# Minibinder design against a DUF1353 protein

Our target is a DUF1353 domain-containing protein from Rhodobacterales.

Target sequence: MRTIISPYPQGAGQIGAVSYISPLSLIRPPARLLGRLGEDGDYVLQHDYDILVEIDGERRLLTVPRGLITDLTSVPAILRWYVGRVGPWLEAAIVHDWLYVAWQVVDRAPDEADRAFADRLMLAAMRAAGIGPIRRNAIYGAVRLFGRGAYIGRNDPIFADLDARVYDTPLVVPTS

Starting binder: MTLDDLRKLFDELVEIYYLPLDETYVIAAKKDGKYYLILLDEKGEVYIFYITKDEDEAKAKVKDFYNDVEEIPEAQNN

Here is the predicted structure of the unmutated complex.
Amino acid sequence: MRTIISPYPQGAGQIGAVSYISPLSLIRPPARLLGRLGEDGDYVLQHDYDILVEIDGERRLLTVPRGLITDLTSVPAILRWYVGRVGPWLEAAIVHDWLYVAWQVVDRAPDEADRAFADRLMLAAMRAAGIGPIRRNAIYGAVRLFGRGAYIGRNDPIFADLDARVYDTPLVVPTS
Amino acid sequence: MTLDDLRKLFDELVEIYYLPLDETYVIAAKKDGKYYLILLDEKGEVYIFYITKDEDEAKAKVKDFYNDVEEIPEAQNN
């Protein structure tokens, strides 16, 4: 696995514009490939996911690493239902899940400022996705009030240690 | 749902903030010794989250929520 650069800000973490610039690619492997991290409920990023974010006045590319295992538990399931079927809300949730586990990867202790940054970034990402105010504010409230348990919870494994041939092979869908 | 409906459902609306750009009320409410964050928009959609039994903690968290949402820049669309 390549070296992962810390996604957390070095400054105040003031969040400006968020732009969706790349596709999200997920797979749902059998639990045995995830080292028994749940059954058929988890997703794995098939490719790096990049999002463009203005942080502390500078436009930065925030990268969610390929192989990340996510079940979207940082956002309550009931609120995911109300966000609707379309738009980049899933992308915002994936970025948020990454920011909730990244401290475990980049040799960093849990830090409430980092969690608050993750939550504010998700709110800004939802605004950029066009999610209506009451729903995005409800999701933000939920993670502010109830997200700490998910944030400090240890993840093992964080990344799928899957055979690279399975996930690095370009997807070719046979026509039947 | 209206503010008047919430006043009937809860023992007290302890704090009421308004986000004019979101057209949303942010409320700290009390019922049966428990405190809640309530989001209510102009269309009557409502979300209610339990916070704590500690009034000071609830008021601080609701105020922090309101300040955080107000401080995040508006979406790039107009």

Every structure and binding change we discuss is a computer prediction, with nothing measured at the bench.

## 1. Leu19→Phe, Leu39→Phe, Glu45→Val

For these three binder changes, the predicted effect on target binding is essentially nil. Position 19, in the first strand, still only grazes target Asn137. On the third strand, Phe39 keeps leucine's contacts with target Asn137 and Ala138 and also reaches Gly141. On the fourth, Val45 stays against target Ile134 but gives up the salt bridge to Arg135. We keep the starting design as the current lead.

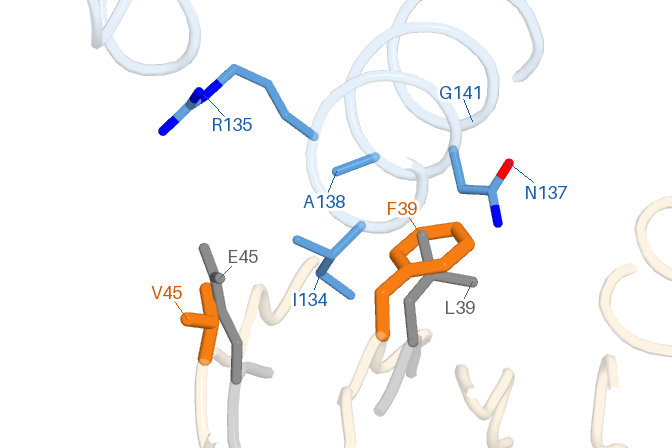
Leu39→Phe and Glu45→Val near target Ile134, Arg135, Asn137, Ala138 and Gly141, with old side chains gray, new ones orange and target residues blue. Throughout, dashed lines are the polar contacts of just the one model drawn; the discussion ignores those that don't recur across predictions.

## 2. Leu39→Ala, Phe49→Leu

We annotate this pair as strongly affinity-reducing in the prediction. In the current lead, Phe49 on the fourth strand covers target Ala138, Ala142, Leu145 and Phe146, a hydrophobic helix face. The variant cannot be placed reliably, but shrinking both side chains plausibly leaves that face poorly covered.

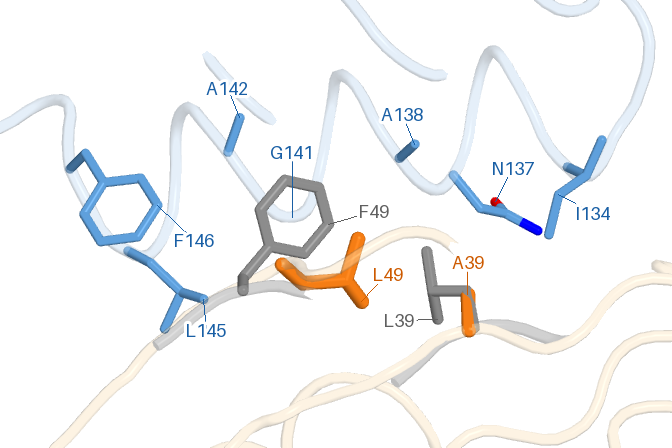
Phe49→Leu and Leu39→Ala, overlaid on the earlier pose, near target Asn137, Ala138, Ala142, Leu145 and Phe146.

## 3. Phe49→Met, Ile51→Leu, Gln76→Arg

This variant is expected to be far less able to bind. It replaces the ring at 49, reshapes a neighbor that touches target Leu145, and adds charge in the binder's second helix, where Gln76 skims target Gly16 and Ala17. Losing the ring is a suspect, though without a trustworthy pose we cannot assign blame.

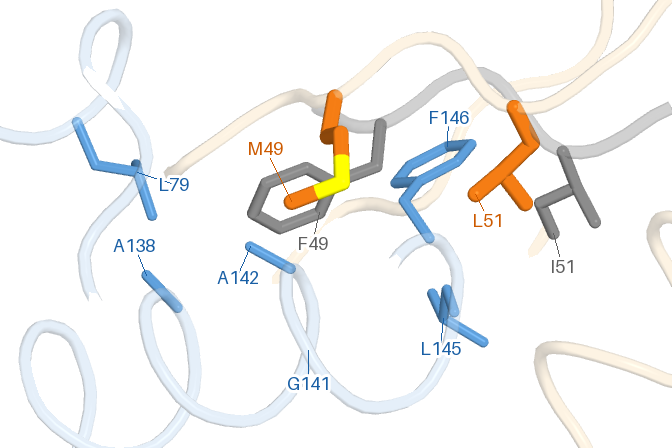
Phe49→Met and Ile51→Leu near target Ala138, Ala142, Leu145 and Phe146.

## 4. Leu39→Met, Pro73→Lys, Glu74→Phe

Here the predicted effect is very unfavorable, and the binding mode is unresolved. In the current lead, target Arg127 hydrogen-bonds to the backbone of Pro73 and brushes Glu74, both in the second helix. Adding a positive charge and removing a negative one beside that arginine could be costly, as could the floppier side chain at 39.

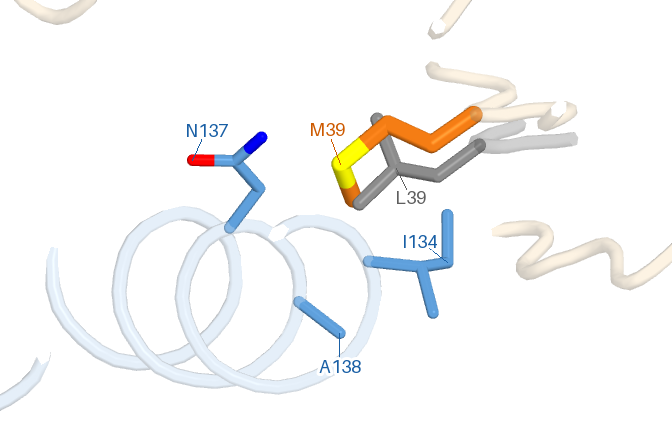
Leu39→Met near target Ile134, Asn137 and Ala138.

## 5. Asp22→Val, Asp41→Ile

Our computed annotation is sharply affinity-reducing. Asp22, in a binder loop, rests against target Pro133, forms a salt bridge with Arg136 and hydrogen-bonds to Asn137. Asp41, on the third strand, touches target Ile134. No dependable pose emerges, but valine cannot make aspartate's polar bonds, which may explain the loss.

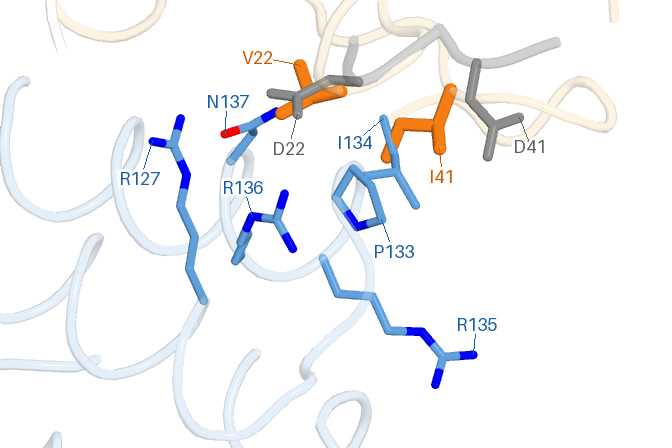
Asp22→Val and Asp41→Ile, overlaid on the earlier pose, near target Pro133, Ile134, Arg136 and Asn137.

## 6. Ile72→Asp, Pro73→Asn

This variant is predicted to leave the binder much better able to bind. Ile72 lay across target Arg120, Leu123, Ala124 and Arg127. Asp72 retains the Leu123 contact and forms a salt bridge with Arg127, to which Asn73 also hydrogen-bonds. Binder Gln76 gains a hydrogen bond to the backbone of target Gly16.

Polar partners seem to suit the arginine, and removing proline may relax the helix, though we cannot separate the two changes. Both go into the current lead.

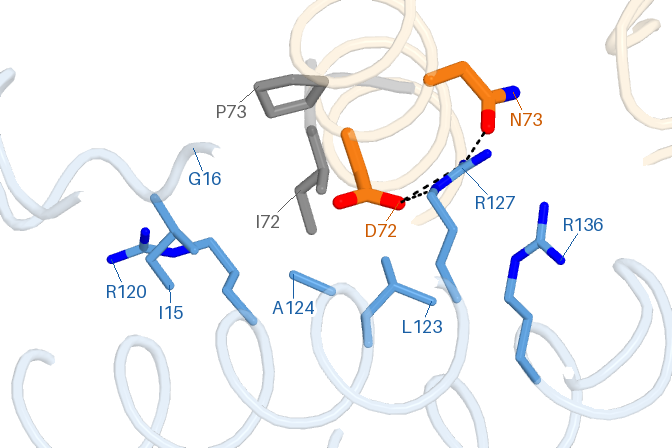
Ile72→Asp and Pro73→Asn near target Arg120, Leu123, Ala124 and Arg127.

## 7. Val69→Gly, Asp72→Ala, Gln76→Lys

The modelled effect of this trio is highly unfavorable. It removes the valine that meets target Asn137 and Tyr140, drops the salt bridge to Arg127, and puts lysine beside that arginine. The pose is uncertain, so lost packing, charge repulsion and glycine's tendency to loosen a helix all remain possible causes.

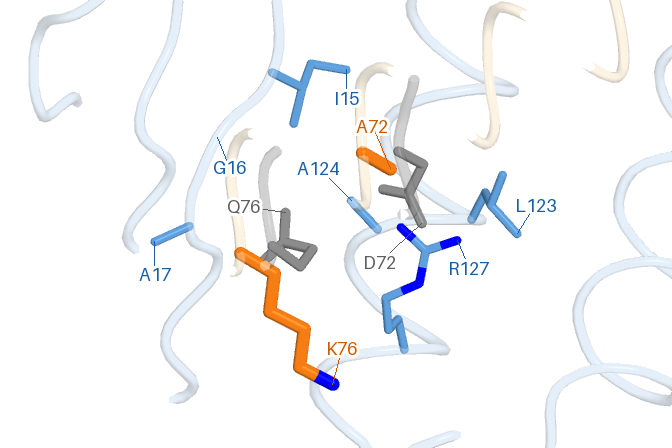
Gln76→Lys and Asp72→Ala near target Gly16, Leu123, Ala124 and Arg127.

## 8. Leu39→Glu, Asn73→Phe

The prediction marks this pair as strongly affinity-reducing, with no reliable placement. Glutamate brings charge to where leucine nestles against target Ile134, Asn137 and Ala138. Phenylalanine's side chain, meanwhile, offers no hydrogen bond to target Arg127. Either mismatch might be responsible.

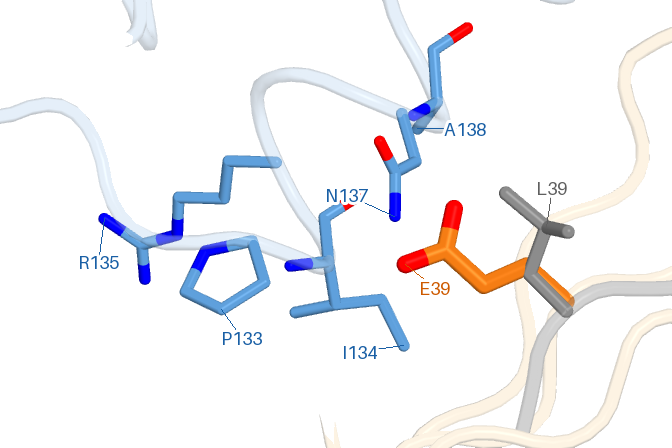
Leu39→Glu, overlaid on the earlier pose, near target Ile134, Asn137 and Ala138.

## 9. Phe49→Leu, Tyr50→Ile, Gln76→Trp

We expect this variant to bind far less well. Tyr50 only grazes target Leu145 and Phe146, so the likelier costs are the lost ring at 49 and a bulky tryptophan where glutamine bonded to target Gly16. There is no convincing pose to confirm either.

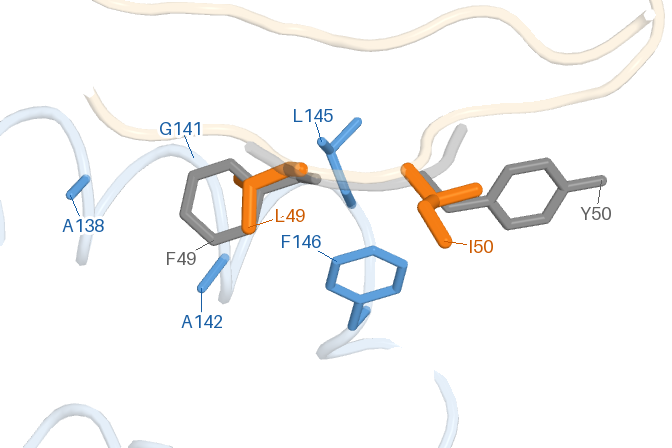
Phe49→Leu and Tyr50→Ile near target Ala138, Ala142, Leu145 and Phe146.

## 10. Leu39→Tyr, Asp41→Glu

Toward the target, these changes are computed to be very unfavorable. Both enlarge side chains beside target Ile134, and the complex is left undetermined. Phenylalanine was tolerated at 39 earlier, so the ring alone is an unlikely culprit. Tyrosine's hydroxyl or the longer acid may fit poorly.

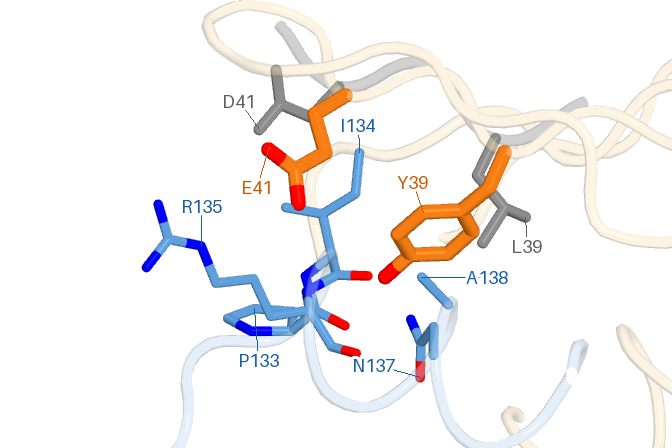
Leu39→Tyr and Asp41→Glu, overlaid on the earlier pose, near target Ile134, Asn137 and Ala138.

## 11. Tyr50→Pro, Asp64→Glu, Asp72→Ile

We annotate this set as affinity-enhancing in the prediction. Pro50 settles against target Phe146. In the second helix, Asp64 had no lasting partner, whereas the longer Glu64 forms a salt bridge with target Arg144. Ile72 trades the Arg127 salt bridge for packing against target Arg120, Leu123 and Ala124, and binder Glu45 loses its bridge to Arg135.

All three changes enter the current lead. Since isoleucine is back at 72, we can infer that Asn73 may have mattered more than Asp72 in the earlier gain.

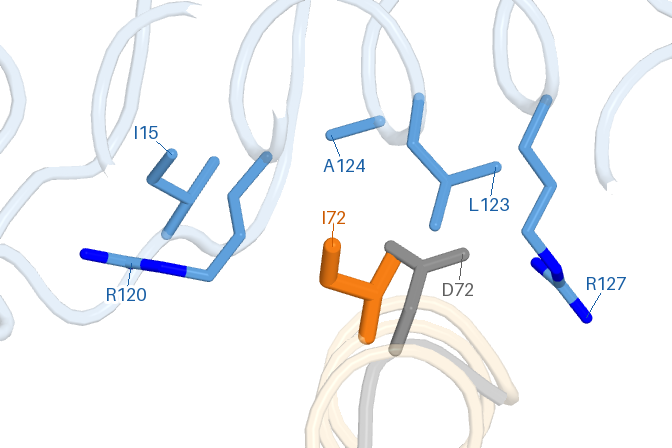
Asp72→Ile near target Arg120, Leu123, Ala124 and Arg127.

## 12. Leu19→Asn, Asp22→Tyr

This variant is predicted to be less able to bind. Asn19 loses a faint contact with target Asn137. Tyr22 stays against target Pro133 and hydrogen-bonds to Arg127, but forfeits aspartate's bonds to Arg136 and Asn137. Binder Glu64 also loses its salt bridge. Taken with the valine variant, this suggests that the loop is best served by its acid.

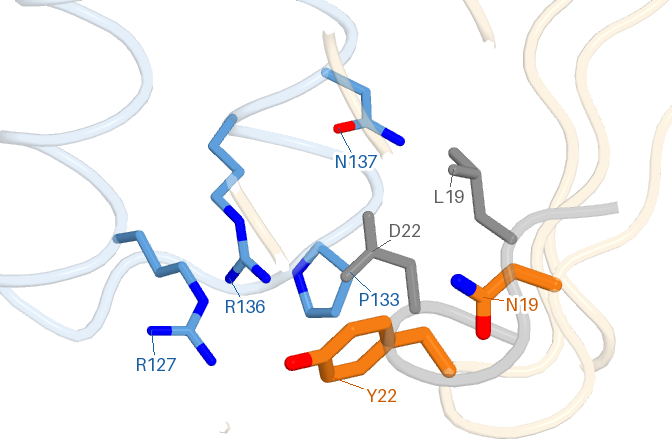
Asp22→Tyr and Leu19→Asn near target Arg127, Pro133, Arg136 and Asn137.

## 13. Thr24→Leu, Leu37→Tyr, Phe49→Met

The predicted effect here is unfavorable. Leu24, on the second strand, gains packing against target Ile134 and Asn137. Tyr37, on the third, leaves target Leu145 to touch Gly141 and hydrogen-bond to the Asn137 backbone. Met49 keeps phenylalanine's contacts except target Ala138. The new contacts may not make up for thinner coverage of the hydrophobic face.

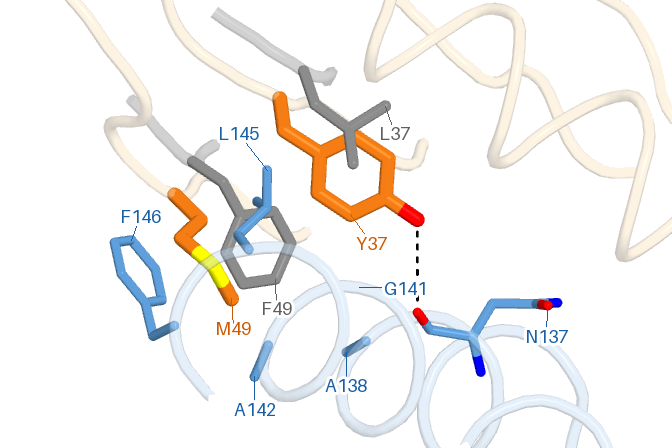
Phe49→Met and Leu37→Tyr near target Asn137, Ala138, Gly141, Ala142, Leu145 and Phe146.

## 14. Pro50→Phe, Glu71→Tyr

Our computed annotation is roughly affinity-neutral. Phe50 only skims target Leu145 and Phe146. In the second helix, Tyr71 exchanges glutamate's hydrogen bond to target Gln14 for packing against Gln14 and Ile15. Both positions appear forgiving, and the current lead stands.

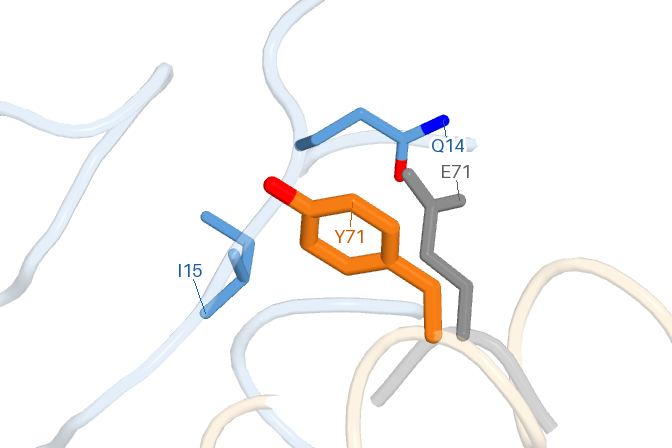
Glu71→Tyr near target Gln14 and Ile15.

## 15. Lys34→Met, Tyr47→Val, Ile51→Val

This variant is expected to bind about as well as the current lead. Position 34, on the third strand, has no steady target contact either way. On the fourth, Val47 still meets target Ile134 and Ala138, and Val51 still meets Leu145. Smaller hydrophobic residues seem sufficient here, though we do not carry them forward.

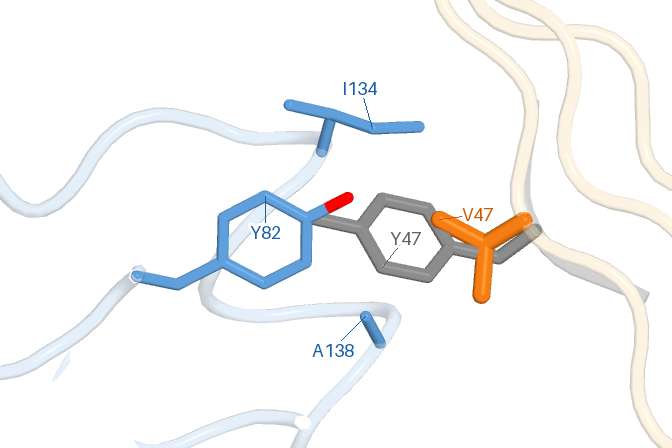
Tyr47→Val near target Tyr82, Ile134 and Ala138.

## 16. Pro50→Tyr, Ile51→Val, Glu71→Ala

These changes have no appreciable predicted effect. Tyr50 makes only glancing contact, Val51 keeps touching target Leu145, and Ala71 lets go of target Gln14. Proline at 50 therefore looks dispensable, which points toward Glu64 or Ile72 as the source of the gain in variant 11.

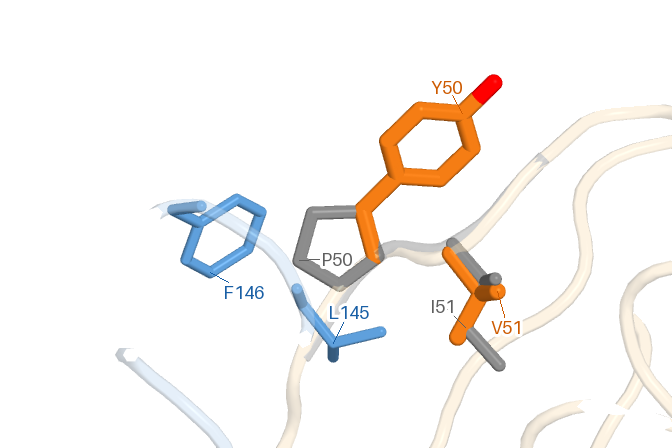
Pro50→Tyr and Ile51→Val near target Leu145 and Phe146.

## What the target wants

Our best design is variant 11. It differs from the start by Tyr50→Pro, Asp64→Glu and Pro73→Asn, and is predicted to bind far better, with a confidently modelled interface.

Final binder: MTLDDLRKLFDELVEIYYLPLDETYVIAAKKDGKYYLILLDEKGEVYIFPITKDEDEAKAKVKEFYNDVEEINEAQNN

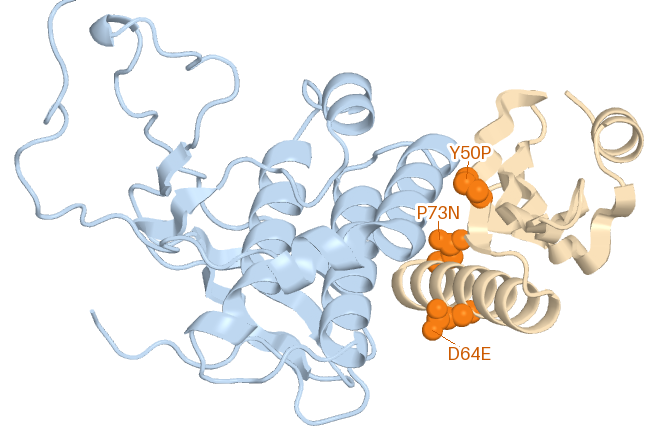
The final complex, with the target pale blue, the binder pale orange and side chains that differ from the start as orange spheres.

The predictions favor hydrophobic coverage of the target helix running from Ile134 to Phe146. Binder Phe49 appears central, since every variant replacing it fares worse, although always alongside other changes. Position 39 suits leucine or phenylalanine, and valine can serve at 47 and 51. In the binder's second helix, Phe65 and Val69 meet target Tyr140, while Ile72 covers Leu123 and Ala124. Those two target residues can also be approached with aspartate at 72, which retains only the Leu123 contact.

Around that core, the predictions favor polar partners for the target's arginines: binder Asp22 for Arg136, Glu64 for Arg144, and Asn73 and Gln76 for Arg127. Binder positions 50 and 71 allow some freedom.

With the caution that all changes came in groups, the predictions argue against removing the ring at 49 or the acid at 22, putting a very small or polar residue at 39, and placing positive or bulky aromatic side chains at 73 or 76.